# Designing a nanobody against the ribosomal subunit interface protein

The target was the ribosomal subunit interface protein from the Bacteroidota/Chlorobiota group.

Target sequence: MTILFNTDKNITVSEKFDASLTTLITNELTRFTDHITRLEVHISDENGSKEGPNDKRCMIEARLEGLQPIAVTGQGDSTEHAVKGAVAKLKAALDTVVGKLKSH

Starting nanobody, numbered sequentially along the chain: QVQLQESGGGLVQPGGSLRLSCAASGSILNIYVVGWYRQAPGKQREPVAISIGLRFLLYAEPVKGRFTISRDNAQNKVYLQMNSLKPEDTAVYYCWLFNLNEGTESWGQGTQVTVSS

Predicted complex (target, then binder):
Amino acid sequence: MTILFNTDKNITVSEKFDASLTTLITNELTRFTDHITRLEVHISDENGSKEGPNDKRCMIEARLEGLQPIAVTGQGDSTEHAVKGAVAKLKAALDTVVGKLKSH
Amino acid sequence: QVQLQESGGGLVQPGGSLRLSCAASGSILNIYVVGWYRQAPGKQREPVAISIGLRFLLYAEPVKGRFTISRDNAQNKVYLQMNSLKPEDTAVYYCWLFNLNEGTESWGQGTQVTVSS
């Protein structure tokens, strides 16, 4: 699974922060890493240069082999919270589908 | 609302095979989660096979090893190959889609499969 980060020009990122987000995403999606070939993580500042609550947005485009990307979004007061939100949505949706055959 | 159309059902002897086909109306360019359910007379509808993407395949225990779900991305179709059919496989079979972004389901009209001597 390849993970690529894209951010708005108003957001400063570091190699250490990228490694931390990569670890978080990989751990949350462990069951699906063999089926996801590529994740593109887009991080933006909804208030631009202004400060405020819920001013970060994350959009994840997940590519499964042989299909067009699926997109989910998360929002939060920090880059990390926005990423966690988007990853949680993707994981929950996939877990719900798997659970349909595991219940009963 | 997406419309789904199943075909390929019918009457077959025990031990026989059928291939069900499902075609969607309208544009479904990003179908990640597809599946088949069935409903026998007097029973609740139950999942039979689910595909997440191309390679993550899930099967109900009674059909494991006998049924195979597949898809044809060029024709935008989903298939269920049913081998070694048994009388207990007699049911109406429904094509099913799950939208991962919205958490919503779409269902076909159903096709009857009858396995009897």
């Amino acid at each position: 699974m390849t993970i690529l980060f894209n951010t708005d020009k108003n957001i400063t990122v570091s190699e250490k922060f990228d490694a931390s987000l990569t670890t978080l995403i990989t751990n949350e999606l462990t069951r699906f890493t063999d089926h996801i070939t590529r994740l593109e993580v887009h991080i933006s500042d909804e208030n631009g240069s202004k400060e405020g609550p819920n001013d970060k947005r994350c959009m994840i485009e997940a590519r499964l082999e042989g299909l067009q990307p699926i997109a989910v979004t998360g929002q939060g007061d920090s880059t990390e919270h926005a990423v966690k939100g988007a990853v949680a949505k993707l994981k929950a949706a996939l877990d719900t589908v798997v659970g349909k055959l595991k219940s009963h | 609302q997406v419309q789904l159309q199943e075909s390929g059902g019918g009457l077959v002897q025990p031990g026989g095979s059928l291939r069900l086909s499902c075609a969607a109306s309208g544009s479904i360019l990003n179908i990640y989660v597809v599946g088949w359910y069935r409903q026998a007379p007097g029973k609740q509808r139950e999942p039979v096979a689910i595909s997440i993407g191309l390679r993550f395949l899930l099967y109900a225990e009674p059909v494991k090893g006998r049924f195979t779900i597949s898809r044809d991305n060029a024709q935008n179709k989903v298939y269920l190959q049913m081998n070694s059919l048994k009388p207990e496989d007699t049911a109406v079979y429904y094509c099913w889609l799950f939208n991962l972004n919205e958490g919503t389901e779409s269902w076909g009209q159903g096709t009857q499969v009858t396995v009897s001597s």

All structures and effects on binding described here came from computation, and none was measured.

## The nanobody's binding loops

Round 1 made the substitution T104S in the binder's third complementarity-determining region, CDR3. With it in place, the binder was predicted to bind about as well as before. Serine kept threonine's hydroxyl and dropped its methyl group, but neither version could be placed reliably on the target. The starting sequence remained the working design, the baseline for the next round.

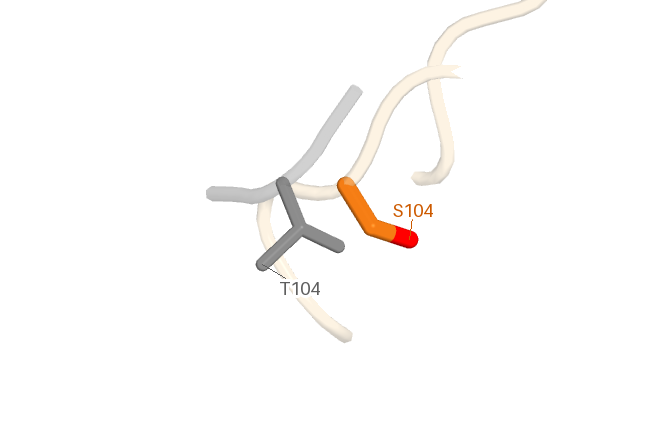
Binder substitution T104S, with no target residue near enough to draw; close-ups show the old side chain in gray, the new in orange and target residues in blue. Here and below, any dashes link polar atoms that lie close in one sampled model; the discussion ignores those that don't recur across predictions.

Round 2 tried V33L in CDR1, and the predicted direction of binding was downward. Leucine kept the position hydrophobic but lengthened it, so space may have been limited there. Without a dependable model of either complex, no contact could confirm this.

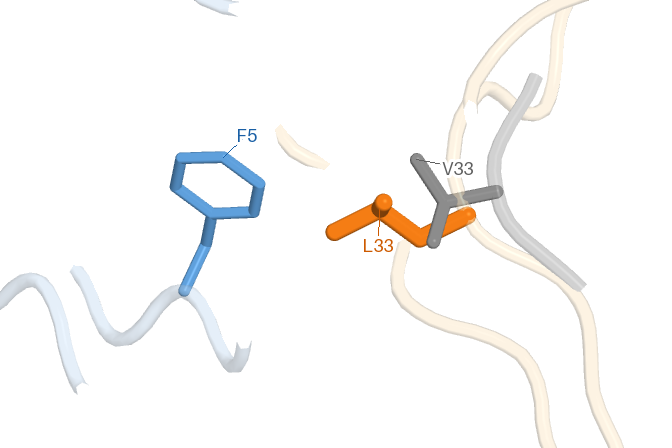
V33L near target F5, with the old binder overlaid on the new pose.

In round 3, with the working design as the baseline, L100D in CDR3 lowered predicted affinity. Aspartate is costly to remove from water, so the result suggested a hydrophobic role for this leucine, although its partners were still undefined.

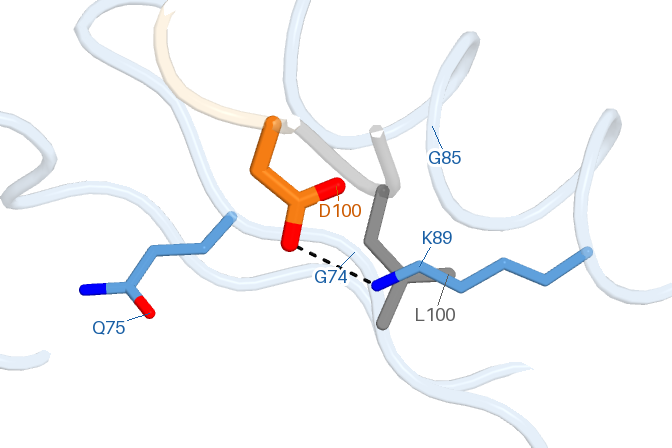
L100D near target G74, Q75, G85 and K89, with the old binder overlaid on the new pose.

With Y32D in CDR1, in round 4, modelled binding weakened. A broad aromatic ring had given way to a short, charged side chain. Either the lost surface or the added charge could have mattered, and the placement was too uncertain to tell.

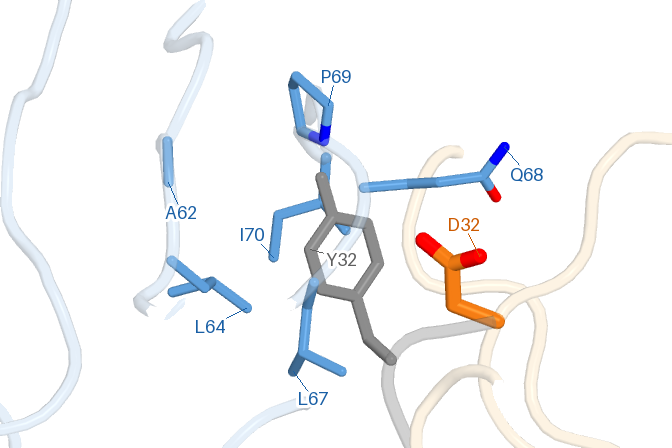
Y32D among target A62, L64, L67, Q68, P69 and I70.

Swapped into the working design in round 5, Y32N in CDR1 and I50K in CDR2 together impaired predicted binding. Both replaced largely nonpolar side chains with polar ones. The binding geometry remained unresolved, and neither substitution could be blamed alone.

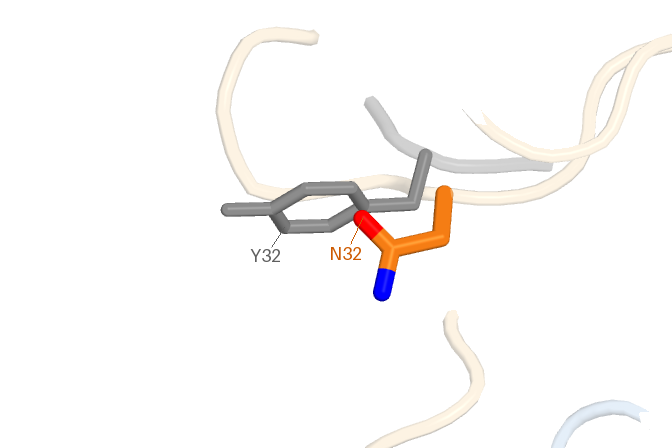
Y32N, with the old binder overlaid on the new pose and no target residue in range.

Round 6 introduced L58W in CDR2, and with it the binder was expected to bind less well. The bulky indole may have fitted poorly where leucine had been, though there were no trustworthy contacts to show it.

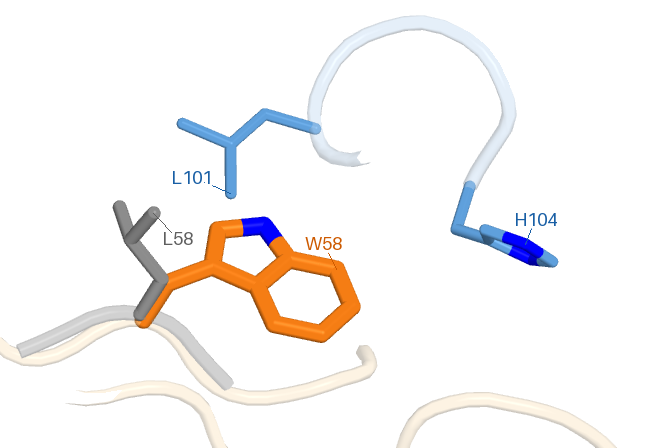
L58W near target L101 and H104, with the old binder overlaid on the new pose.

For Y59V in CDR2, in round 7, computed binding moved downward. Valine lacks tyrosine's ring and hydroxyl, but the uncertain models could not show whether these had served the interface or the nanobody's own fold.

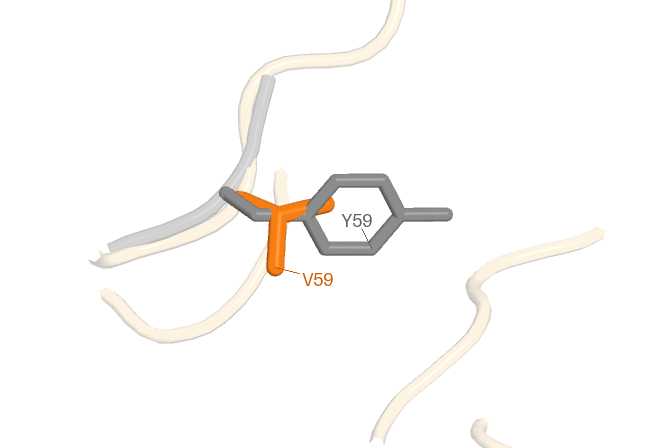
Y59V, with the old binder overlaid on the new pose and no target residue nearby.

Relative to the working design, F56Q in CDR2 reduced predicted affinity in round 8. Again no clear binding mode emerged. The exchange of a phenyl ring for an amide suggested that this position preferred a nonpolar side chain.

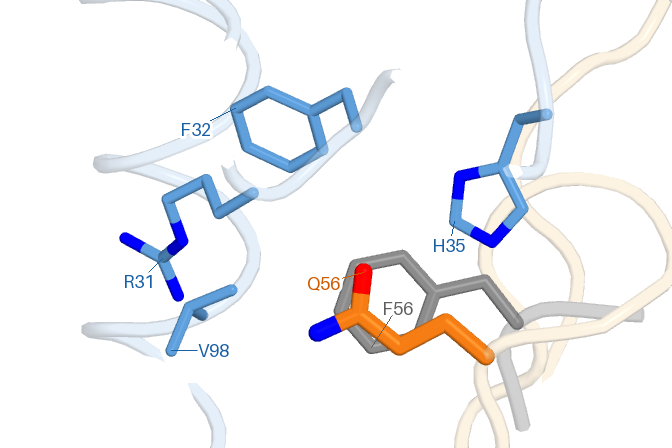
F56Q beside target R31, F32, H35 and V98.

Round 9 combined Y32D in CDR1 with F56S in CDR2, and predicted binding weakened. The pair removed two aromatic rings and left the complex poorly defined. Because Y32D had been unfavorable alone, the share due to F56S was unknown.

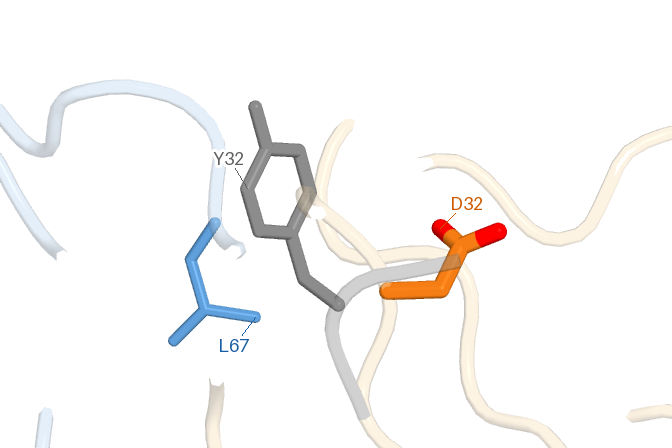
Y32D near target L67, with the old binder overlaid on the new pose.

Introduced into the working design in round 10, F56L left modelled binding essentially unaltered. Leucine was tolerated where glutamine had not been, suggesting that hydrophobic bulk mattered more than aromaticity, although the pose was still doubtful. No substitution had yet been carried forward.

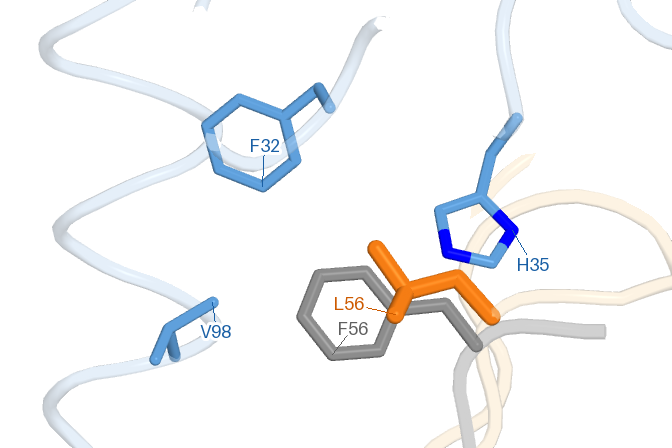
F56L beside target F32, H35 and V98.

## The target's loops and neighboring strands

Round 11 placed G53M in CDR2, and the binder was predicted to bind better. For the first time, it took up a well-defined position on the target. Binder M53 made a hydrogen bond involving the backbone to target loop residue H35, and lay against target strand residues L64 and I70. Glycine has no side chain to offer such a surface, so the flexible, nonpolar methionine plausibly supplied an anchor. G53M entered the working design.

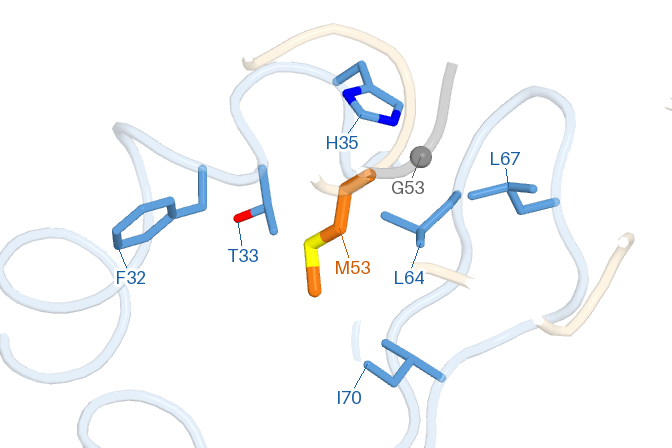
G53M among target F32, T33, H35, L64, L67 and I70.

Round 12 tested I28T in CDR1, and the predicted trend in binding was downward. Binder I28 had only grazed target L67, and T28 held no lasting contact. Elsewhere, binder L29 lost its backbone hydrogen bond with target Q68, binder N30 left Q68, and binder I52 left target F32. Binder M53, L54 and F56 gained packing against target I36, E65 and H35, respectively. The cost may therefore have come from a shift of the loops more than from the small contact lost at position 28. The substitution was discarded.

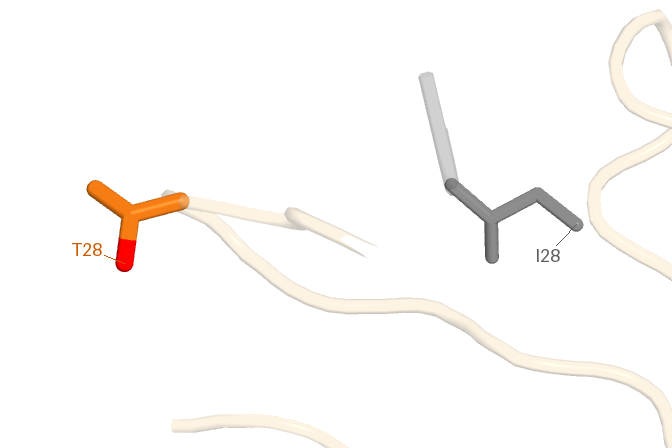
I28T, with the old binder overlaid on the new pose and no target residue close enough to show.

Round 13 paired I28E in CDR1 with G103R in CDR3, and against the working design the pair raised predicted affinity greatly. In place of isoleucine's glancing contact with target L67, binder E28 formed a hydrogen bond to target Q68, a natural partner for a carboxylate. Binder R103 rested against target helix residue A93, where glycine had made no stable contact.

The backbone pairing with target Q68 passed from binder L29 to N30. Binder L54 gained both packing and a backbone hydrogen bond with target E65, while binder Y32 lost its packing against target L64 and L67. A better fit along this target loop may have explained the gain, but neither substitution could take the credit alone. Both were carried forward.

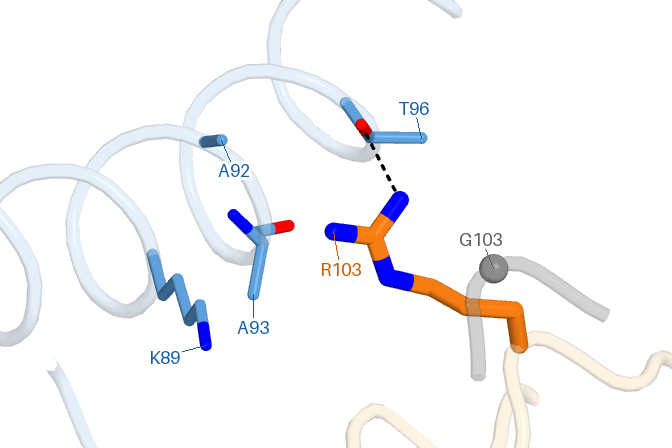
G103R beside target K89, A92, A93 and T96.

## The target's helices and their charged rim

With W96Q and L100S, both in CDR3, modelled binding weakened sharply in round 14. Binder W96 had lain against target K100, whose long hydrocarbon stem suits an aromatic ring, and binder L100 had touched target I70 and A93. With polar residues at both sites, the nanobody no longer had a reliable pose. Loss of hydrophobic packing was the likely cause, though it could not be divided between the two, and the pair was dropped.

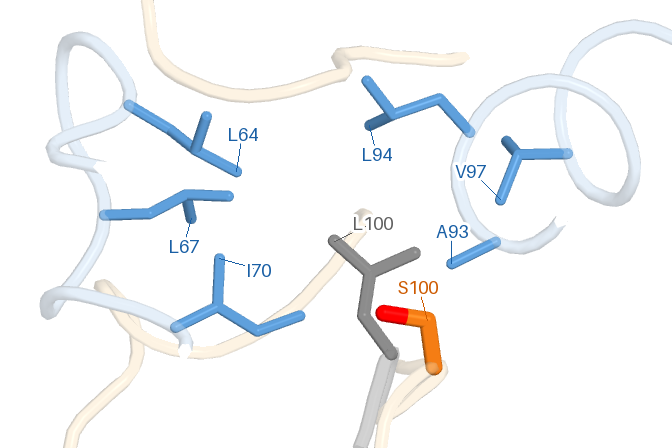
L100S, overlaid on the earlier design's pose, with target L64, L67, I70, A93, L94 and V97.

Swapped into the working design in round 15, V33L in CDR1 and R55I in CDR2 severely impaired predicted binding. Binder V33 had contacted target V97, while binder R55 had lain along target E65 and formed a salt bridge with it. The variant could not be positioned with confidence. Isoleucine cannot make that charge pair, but V33L had also been unfavorable alone in round 2, so the salt bridge was only one possible explanation. Neither substitution was kept.

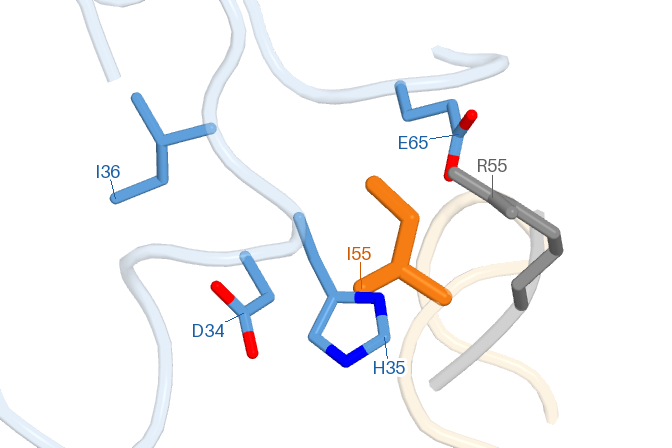
R55I, overlaid on the earlier design's pose, with target D34, H35, I36 and E65.

Round 16 combined F56G in CDR2 with the reversion R103G in CDR3, and with both in place the binder was expected to bind far worse. Binder F56 had covered target R31, F32 and H35, and binder R103 had met target A93. Glycine removed both side chains and probably loosened both loops, and no dependable pose remained. The result agreed with the earlier preference for hydrophobic bulk at position 56 without isolating it. The working design was unchanged.

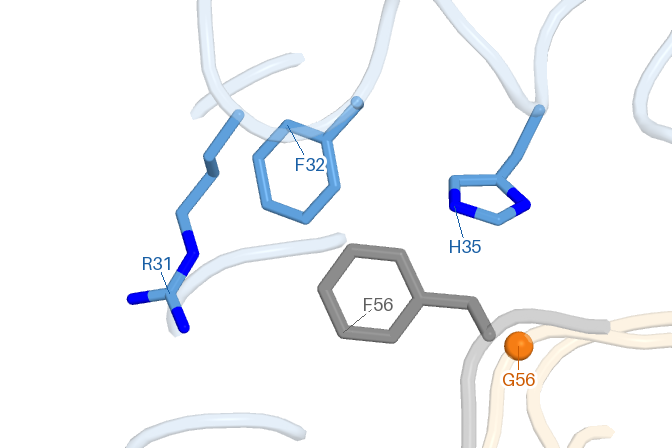
F56G, overlaid on the earlier design's pose, with target R31, F32 and H35.

For I52L in CDR2, in round 17, the predicted direction was upward. Binder I52 had contacted target V97 and V98, whereas L52 kept V97 and reached F32 and L94, bridging two helices. Binder L100 meanwhile lost its contact with target A93. Leucine and isoleucine are the same size but branch at different carbons, so the gain plausibly came from a closer match of shape to this hydrophobic patch. I52L joined the working design.

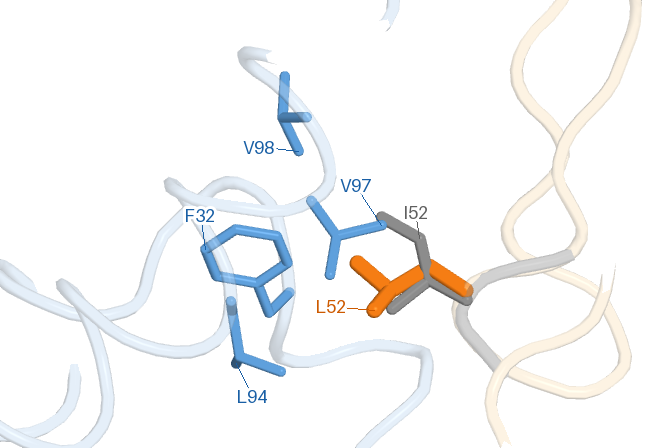
I52L among target F32, L94, V97 and V98.

With that working design as the baseline, L100Y in CDR3 lowered computed affinity greatly in round 18. Binder L100 had packed against target I70, and Y100 touched A93, L94 and V97 as well. Binder I50 gained a contact with target K100, while binder F98 lost K100 and binder V33 lost target V97. These contacts did not readily explain so large a fall. The larger ring may have displaced its neighbors or buried its hydroxyl without a partner. Touching more of the target had not meant a better fit, and leucine was retained.

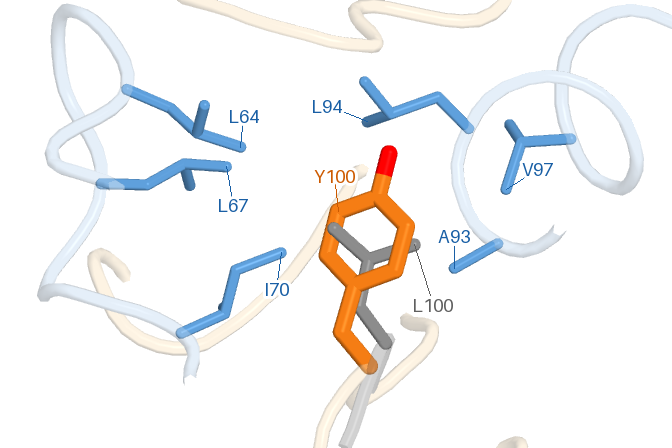
L100Y among target L64, L67, I70, A93, L94 and V97.

With R103Q in CDR3, in round 19, predicted binding held about steady. By this stage binder R103 only brushed target A92, A93 and T96, and Q103 similarly skimmed A93 and T96. Binder N30 gained a hydrogen bond to target Q68, and binder V33 lost its contact with target V97. The positive charge at position 103 thus appeared dispensable, but glutamine offered no clear advantage and was not adopted.

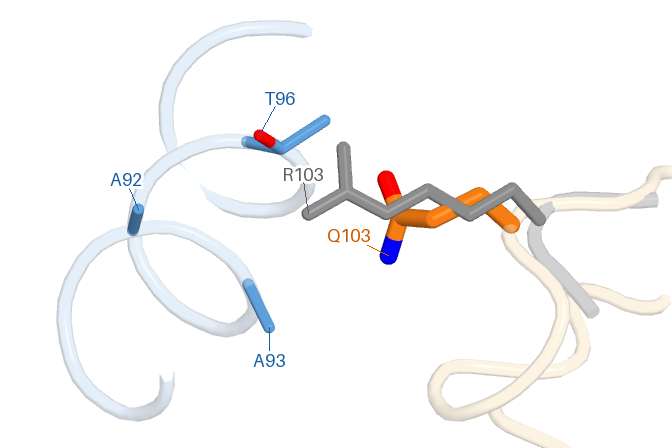
R103Q beside target A92, A93 and T96.

## The interface as a whole

The best design was the one reached in round 17, carrying I28E, I52L, G53M and G103R. It was predicted to bind far better than the starting nanobody, with a confidently modelled interface.

Final sequence: QVQLQESGGGLVQPGGSLRLSCAASGSELNIYVVGWYRQAPGKQREPVAISLMLRFLLYAEPVKGRFTISRDNAQNKVYLQMNSLKPEDTAVYYCWLFNLNERTESWGQGTQVTVSS

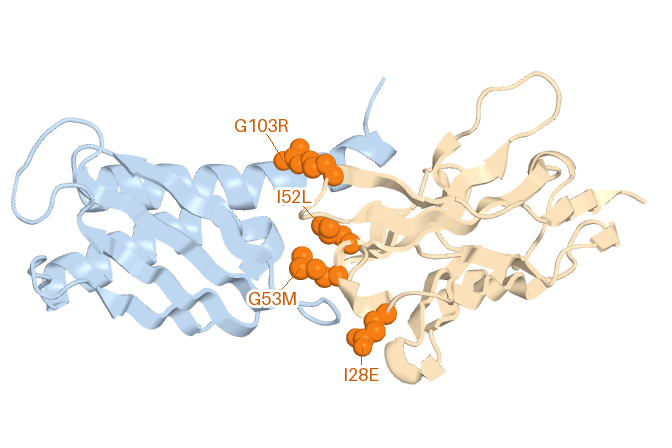
The final complex, with the target in pale blue, the binder in pale orange and the side chains that differ from the start as orange spheres.

The predictions favored a hydrophobic center built largely from CDR2. Leucine at binder position 52 met target F32, L94 and V97, methionine at 53 met target F32, H35 and L64, and a sizable nonpolar residue at 56 covered target R31, F32 and H35. Binder I50, L58 and framework residue P47 extended this surface over target L101. From the other loops, binder V33 and F98 contacted target V97, and binder L100 contacted target I70.

Around that center, the favored design matched the target's polar groups. Binder R55 paired with target E65, and binder E105 paired with target K100, which was also flanked by the rings of binder W96 and F98. The target loop from E65 to Q68 was held through its backbone by binder L54, framework residue N73 and N30, with binder I31 resting against Q68. Binder E28 and R103 were favorable as a pair, although neither was among the principal final contacts and glutamine served about as well at 103.

The predictions disfavored added bulk at binder positions 33, 58 and 100, polar replacements at 56 and 100, and the substitutions I28T, Y32D and Y59V. Variants lacking I50, R55 or W96 also fared poorly, though each carried a second substitution. Overall, they favored nonpolar side chains sized to fit the target's helices and strands, bordered by backbone hydrogen bonds and complementary charges.